Target, a bacterial GIY-YIG domain-containing protein: MPNNERATAENLHHVYILKCSDGKSYTGCTNNLSNRLARHRKGQVHFTKSRLPVELITYITFNDKYKAYQFEKYLKSGSGRAFMNKRLI

Starting design, a minibinder of 92 residues: EEIELKDVKKPRVTYIRIHLNKKRDDLSEIAEIAKVFLKFFNRDFGGGDEFRFYRRPFDDDDGDSLVIFVRHDKKSKEKEIFRFYIERLKEQ

Modelled complex:
Amino acid sequence: MPNNERATAENLHHVYILKCSDGKSYTGCTNNLSNRLARHRKGQVHFTKSRLPVELITYITFNDKYKAYQFEKYLKSGSGRAFMNKRLI
Amino acid sequence: EEIELKDVKKPRVTYIRIHLNKKRDDLSEIAEIAKVFLKFFNRDFGGGDEFRFYRRPFDDDDGDSLVIFVRHDKKSKEKEIFRFYIERLKEQ
Repeated sequence: MPNNERATAENLHHVYILKCSDGKSYTGCTNNLSNRLARHRKGQVHFTKSRLPVELITYITFNDKYKAYQFEKYLKSGSGRAFMNKRLI
Repeated sequence: EEIELKDVKKPRVTYIRIHLNKKRDDLSEIAEIAKVFLKFFNRDFGGGDEFRFYRRPFDDDDGDSLVIFVRHDKKSKEKEIFRFYIERLKEQ
């Protein structure tokens, strides 16, 4: 991690990819990855609670929330899923 | 090598870090990953020397980290200068 302060960490946004127990992936976006992963593992996220355990495969960090959101949307598209399956998983 | 956020000080630089869960031994695969991110931001993969990949050995087995800087240099008249390197996630 960079050695800068908390304010810089608050500006980072993570698009993450989980492998779920059904062998399929889940894609999400968050500004607090450790907290969000904990919620997944505790069964507190609707779309993954029936697909536990989950494994963090890849995550991409942006210093711009709009770019992170656009990339998450891309990964959920047909071409994005193809890229994800070929290169990110 | 670690990147300090104070080196990413102004809106002239877009920062993207890709945390891969497995080491990639083939630089061509890393280049293909980088090309998709650059295309996503409407940029061609050009600028020869500015796209050199820098690989460091990992101390653990957490995988590779690919870091992409997009530098918005007005002196180069609307050309963005791209910089790539591979960073270890837990470098001391």

The site has two parts. The binder's first strand and the following loop pair with the target backbone from I57 to N63. The binder's first helix covers a hydrophobic patch formed by target I60, F62, F71, Y74 and F83, with target K67 and R87 alongside. All structures and binding outcomes here are computed estimates, and none has been measured.

## Round 1

I to V at position 16 and F to K at position 37: a worse binder, by prediction. The variant cannot be placed reliably on the target. Binder F37 originally rests against target I60, F71 and F83, so burying a charge there is a plausible cause, though the two mutations are not separated. The starting design remains the incumbent.

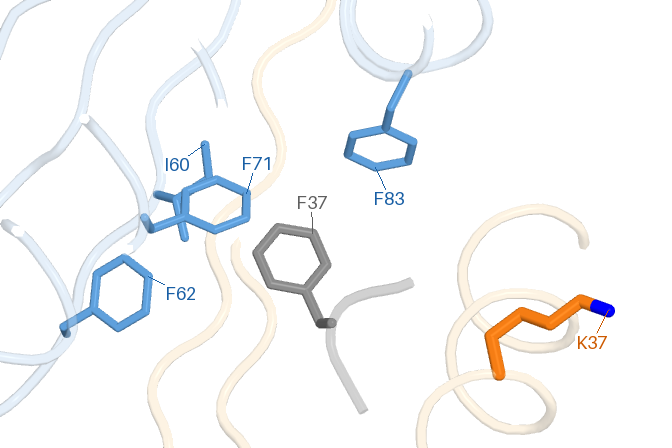
F to K at position 37, overlaid on the earlier pose near target I60, F71 and F83, with the old side chain gray, the new one orange and the target blue. Throughout, dashed lines are the polar contacts of just the one model drawn; the discussion ignores those that don't recur across predictions.

## Round 2

This round tries E to Y at position 4, Y to E at 15 and R to H at 17; modelled binding holds steady. The pose shifts, but positions 15 and 17 keep their backbone hydrogen bonds to target N63 and T61, which need no particular side chain. Binder Y4 only grazes the target. The incumbent stays.

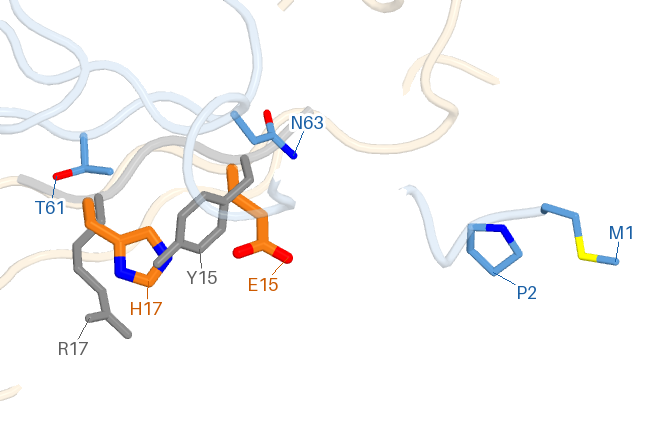
Y to E at position 15 and R to H at 17, beside target T61 and N63.

## Round 3

The form with V to H at position 36 is predicted to grip about as tightly as the incumbent. Histidine keeps the contacts with target Y74 and F83 and adds a hydrogen bond to Y74. Other contacts come and go with no net benefit, and the mutation is not kept.

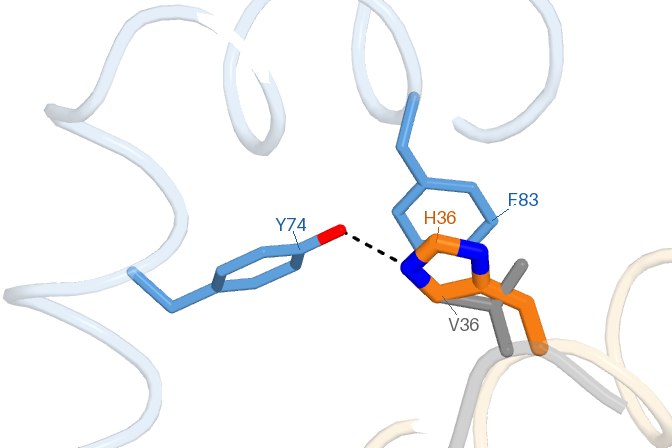
V to H at position 36, with target Y74 and F83.

## Round 4

With E to L at position 2, R to L at 17 and F to I at 40, the binder appears to bind about as tightly in the model. Binder I40 gives up target Q70 but still meets F71 and Y74, suggesting that a ring is dispensable here. Binder L17 preserves the strand pairing, and L2 makes no lasting contact. Nothing carries forward.

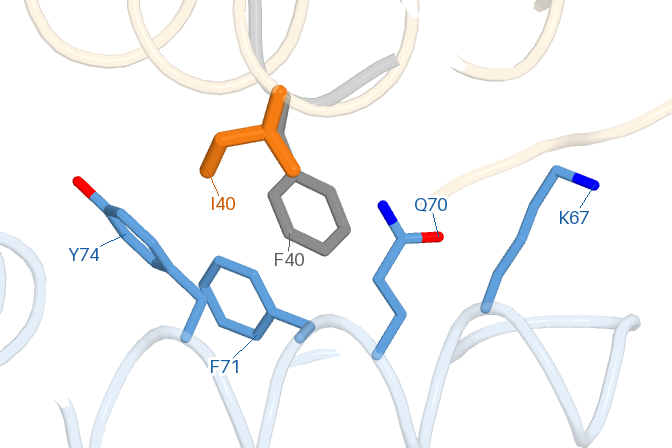
F to I at position 40, with target Q70, F71 and Y74.

## Round 5

E to L at position 32 and V to E at 36: a better binder, by prediction, and the new incumbent. Binder L32 still lies against target R87, while E36 keeps target F83 and leaves Y74. The pose shifts, bringing binder L20 onto target L88 and binder L89 onto target L56 and I57. This added hydrophobic contact may explain the gain, which cannot be assigned to either mutation alone.

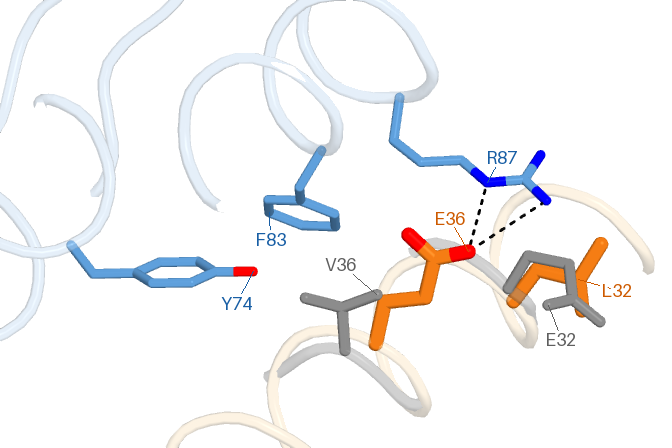
E to L at position 32 and V to E at 36, with target Y74, F83 and R87.

## Round 6

This round tries F to I at position 40, D to E at 44 and F to L at 45; modelled binding rises, and all three carry forward. Positions 44 and 45 previously had no stable contact. In the shifted pose, binder E44 reaches target Y74, and binder L45 settles against target F62, Q70 and F71 while its backbone hydrogen bonds to K67. Binder I40 trades target Q70 for F83. Together they seem to cover the aromatic patch more fully.

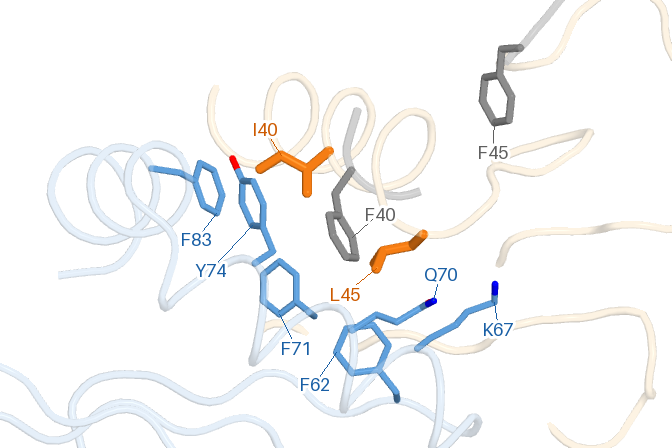
F to I at position 40 and F to L at 45, with target F62, Q70, F71, Y74 and F83.

## Round 7

The form with N to L at position 21 is predicted to grip more tightly and becomes the incumbent. Leucine gives up hydrogen bonds to target E55 and L56, keeps the backbone pairing with I57, and packs against L56, I57 and Y59. Binder K22 also gains a salt bridge to target E55. A nonpolar side chain apparently suits this hydrophobic stretch better than an amide does.

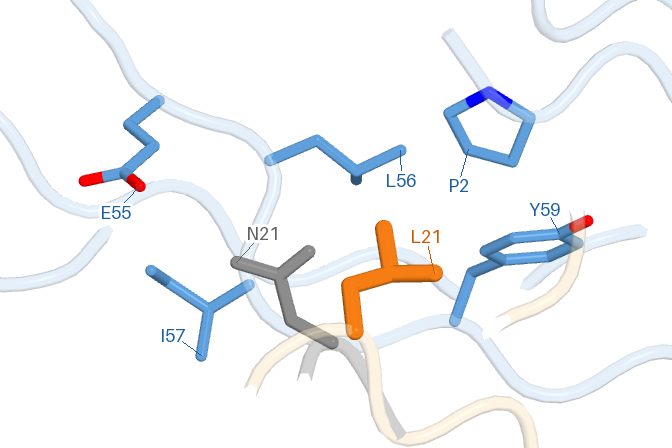
N to L at position 21, with target E55, L56, I57 and Y59.

## Round 8

With I to V at position 18 and G to L at 47, the binder is expected to bind less tightly. Binder V18 still meets target I60, and L47 only brushes target K67. The pose shifts, breaking the links from binder K22 to target E55 and binder R43 to target Y74. Replacing a flexible loop glycine may be responsible. Both mutations are dropped.

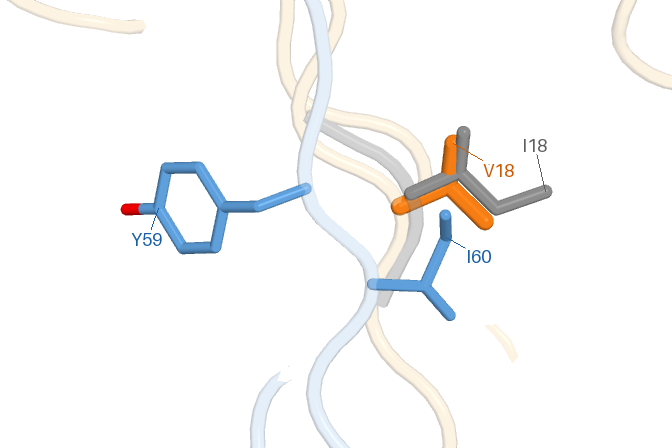
I to V at position 18, with target Y59 and I60.

## Round 9

I to V at position 18 and H to E at 19: a far worse binder, by prediction, so the incumbent stays. Binder E19 keeps the backbone pairing but lacks histidine's side-chain hydrogen bonds to target Y59 and T61, and the binder's K22 salt bridge also goes. Since V18 retains its contact with target I60, position 19 is the likelier cause.

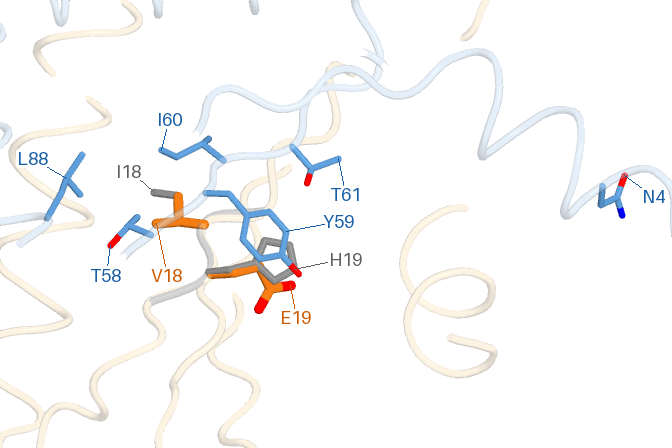
I to V at position 18 and H to E at 19, with target Y59, I60 and T61.

## Round 10

This round tries H to E at position 19, D to N at 64 and F to V at 82; modelled binding drops, and none is kept. The same two hydrogen bonds to target Y59 and T61 disappear. Binder positions 64 and 82 have no stable target contact before or after. New contacts, including a hydrogen bond from binder Y85 to target N63, may soften the loss.

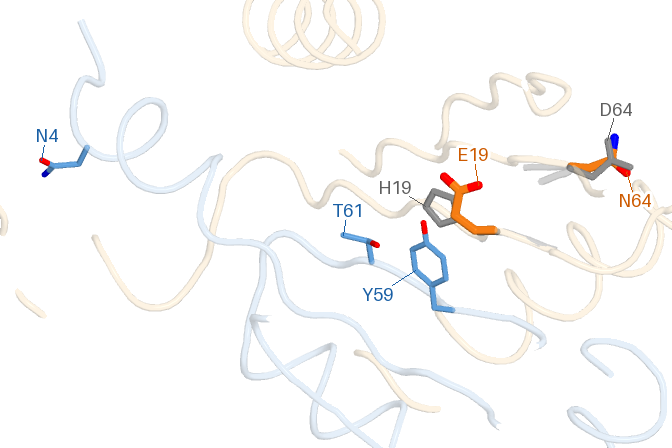
H to E at position 19 and D to N at 64, with target Y59 and T61.

## Round 11

The form with only I to V at position 18 is predicted to grip about as tightly, and the incumbent stays. Either branched side chain reaches target I60. This points to the accompanying mutations as the main trouble in rounds 8 and 9.

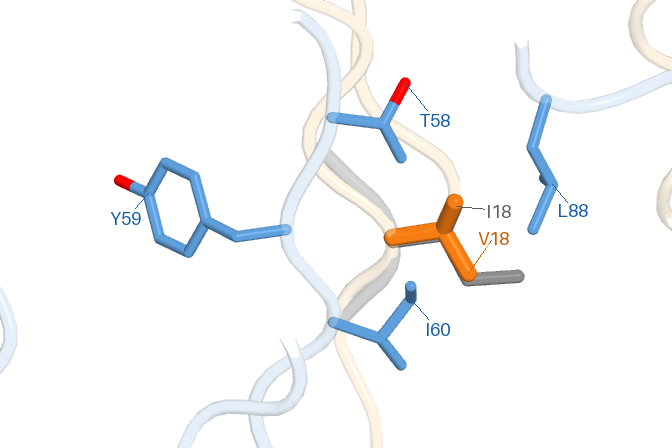
I to V at position 18, with target T58, Y59, I60 and L88.

## Round 12

With Y to H at position 15, F to L at 41 and E to D at 44, the binder is expected to bind far less tightly. Binder H15 and L41 keep their predecessors' contacts, but the shorter D44 loses target Y74. As the pose shifts, binder R43 also lets go of Y74, and binder L45 loses target K67 and Q70. The end of the helix seems to loosen, though no single mutation is isolated. All are dropped.

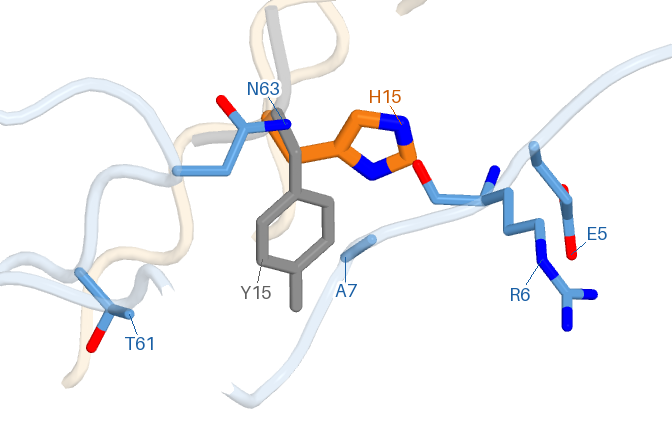
Y to H at position 15, with target T61 and N63.

## Round 13

L to R at position 20 and E to L at 36: a far worse binder, by prediction, and neither is kept. No dependable pose emerges. In the incumbent, E36 now forms a salt bridge with target R87, which leucine cannot make, and L20 lightly touches target I57, T58 and L88, a mostly nonpolar setting for arginine. Either change could be responsible.

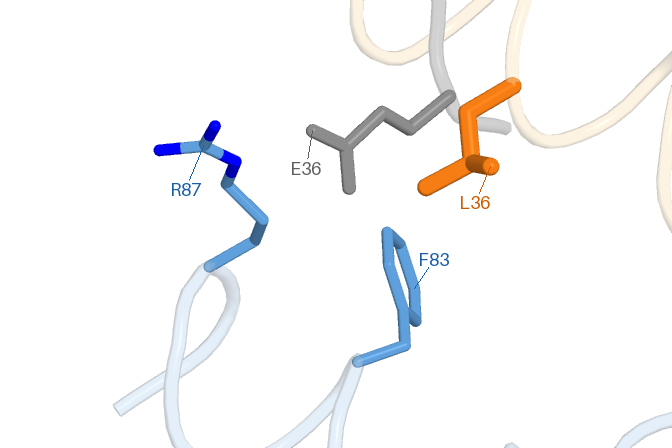
E to L at position 36, overlaid on the earlier pose near target F83 and R87.

## Round 14

This round tries E to P at position 36, L to F at 45 and D to G at 62; modelled binding drops sharply. Proline loses the salt bridge to target R87 and may distort the binder's helix. The bulkier F45 still meets target Q70 and F71, but binder I40 loses F71, perhaps through crowding. Binder position 62 stays off the interface. The incumbent stands.

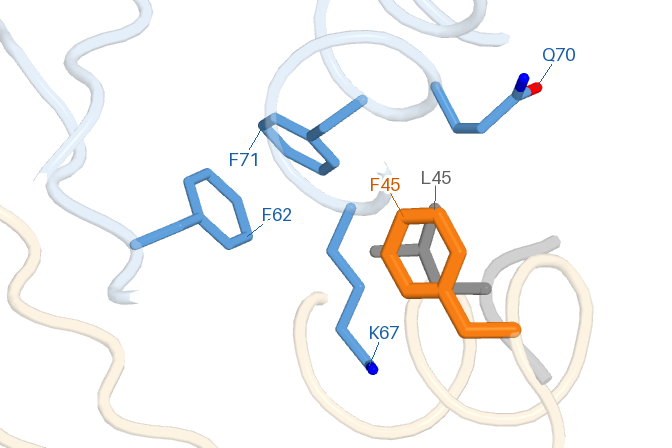
L to F at position 45, with target K67, Q70 and F71.

## Round 15

The form with Y to W at position 15 and R to W at 24 is predicted to grip far less tightly and is dropped. Binder W15 adds contacts with target L12 and T61, but W24 loses the hydrogen bond to the target's R87 backbone. The pose shifts, binder L21 unpairs from target I57, and binder K22 loses its salt bridge. The large rings may pry this loop away.

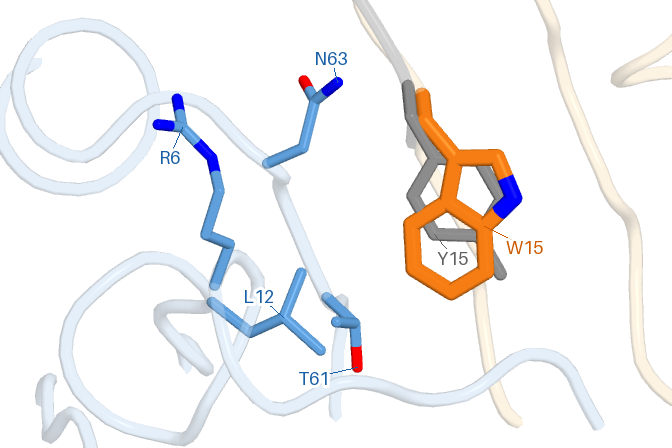
Y to W at position 15, with target L12, T61 and N63.

## Round 16

With R to K at positions 24 and 52, the binder appears to bind about as tightly in the model. The hydrogen bond to target R87 goes, while binder K23 picks up target L88 and I89; position 52 has no stable contact either way. That bond therefore looks replaceable, and its loss alone is unlikely to explain round 15. The incumbent stays.

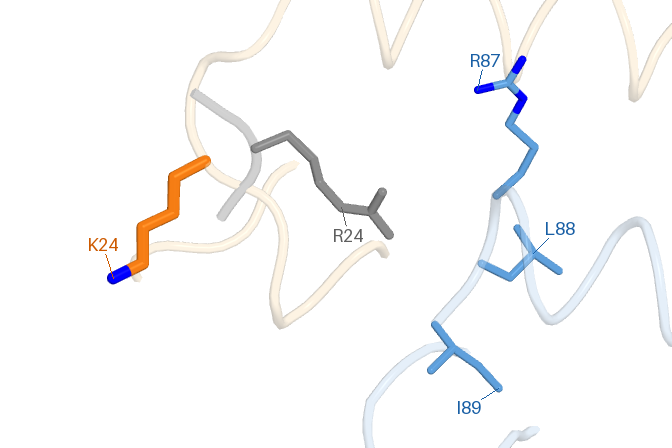
R to K at position 24, with target R87, L88 and I89.

## Round 17

H to E at position 19, alone: a far worse binder, by prediction, and not kept. Backbone pairing survives, but the side-chain hydrogen bonds to target Y59 and T61 do not. The Y59 bond also disappears in rounds 2, 4 and 5 without an overall penalty, so losing the T61 bond or introducing a negative charge probably matters more.

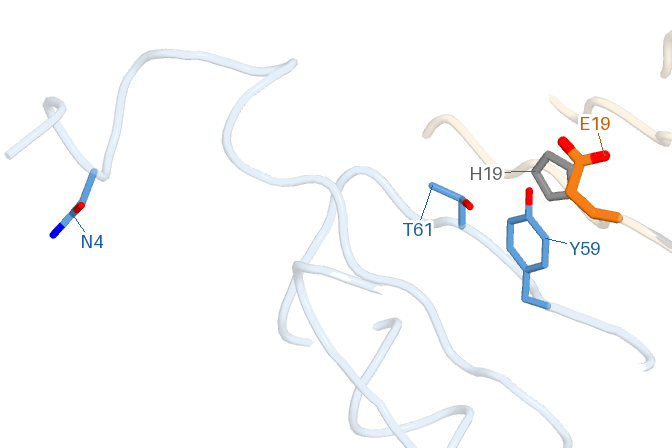
H to E at position 19, with target N4, Y59 and T61.

## Round 18

This round tries I to M at position 16 and I to V at 33; modelled binding falls steeply, and the incumbent stands. Binder M16 still lies against target F62, while the smaller V33 only skims target R87 and L88. These modest contact changes do not explain so large a loss.

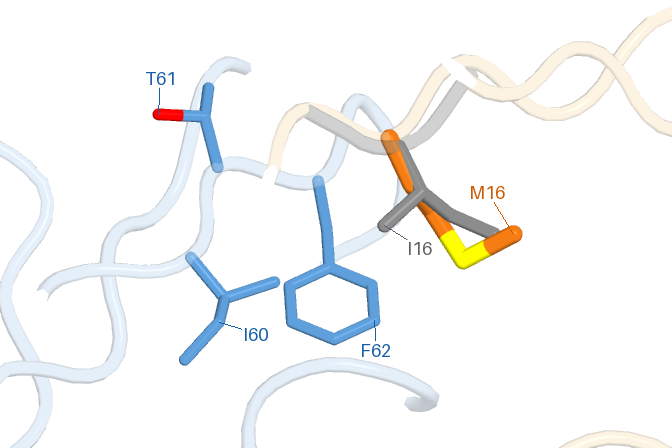
I to M at position 16, with target I60, T61 and F62.

## Round 19

The form with T to M at position 14 and E to Y at 44 is predicted to grip less tightly and is dropped. Binder M14 adds target D64, and Y44 stays on target Y74. However, binder F41 loses target K67 and binder R43 loses its hydrogen bond to target Y74, suggesting that the larger side chains displace their neighbours.

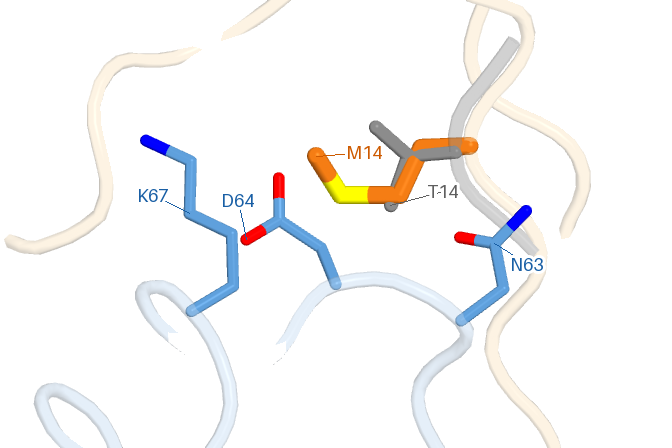
T to M at position 14, with target N63, D64 and K67.

## The best design and what the target favors

The best design comes from round 7: EEIELKDVKKPRVTYIRIHLLKKRDDLSEIALIAKEFLKIFNRELGGGDEFRFYRRPFDDDDGDSLVIFVRHDKKSKEKEIFRFYIERLKEQ

It carries L21, L32, E36, I40, E44 and L45 from rounds 5 to 7. Its interface is modelled with confidence, and it is predicted to bind far better than the start.

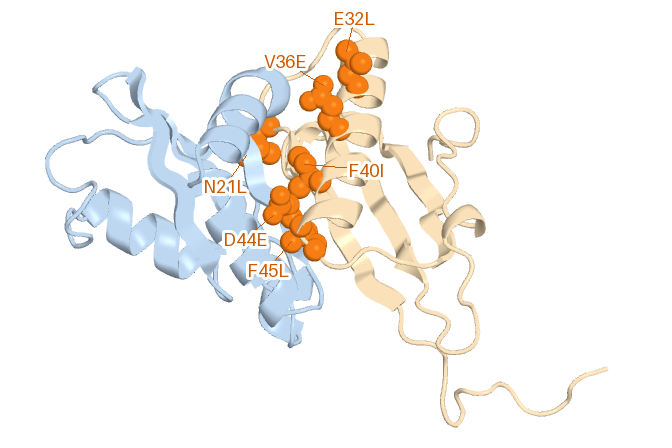
The final complex, with the target pale blue, the binder pale orange and the side chains that differ from the start as orange spheres.

The predictions favor a binder strand that pairs with target I57 to N63, with histidine at position 19 to hydrogen bond to target Y59 and T61, and leucine at 21 against target L56, I57 and Y59. These two choices have the clearest support from single mutations. Position 17 tolerates varied side chains, and 18 accepts isoleucine or valine.

Over the target's aromatic patch, the predictions favor hydrophobic binder residues F37, I40 and L45, with E44 reaching target Y74 and L32 and E36 meeting target R87, although this evidence comes from combined mutations. They disfavor glutamate at 19 most clearly. Less certainly, they argue against a charge at 20 or 37, proline at 36, tryptophans at 15 and 24, a bulky replacement for G47, and changing I16 and I33 together.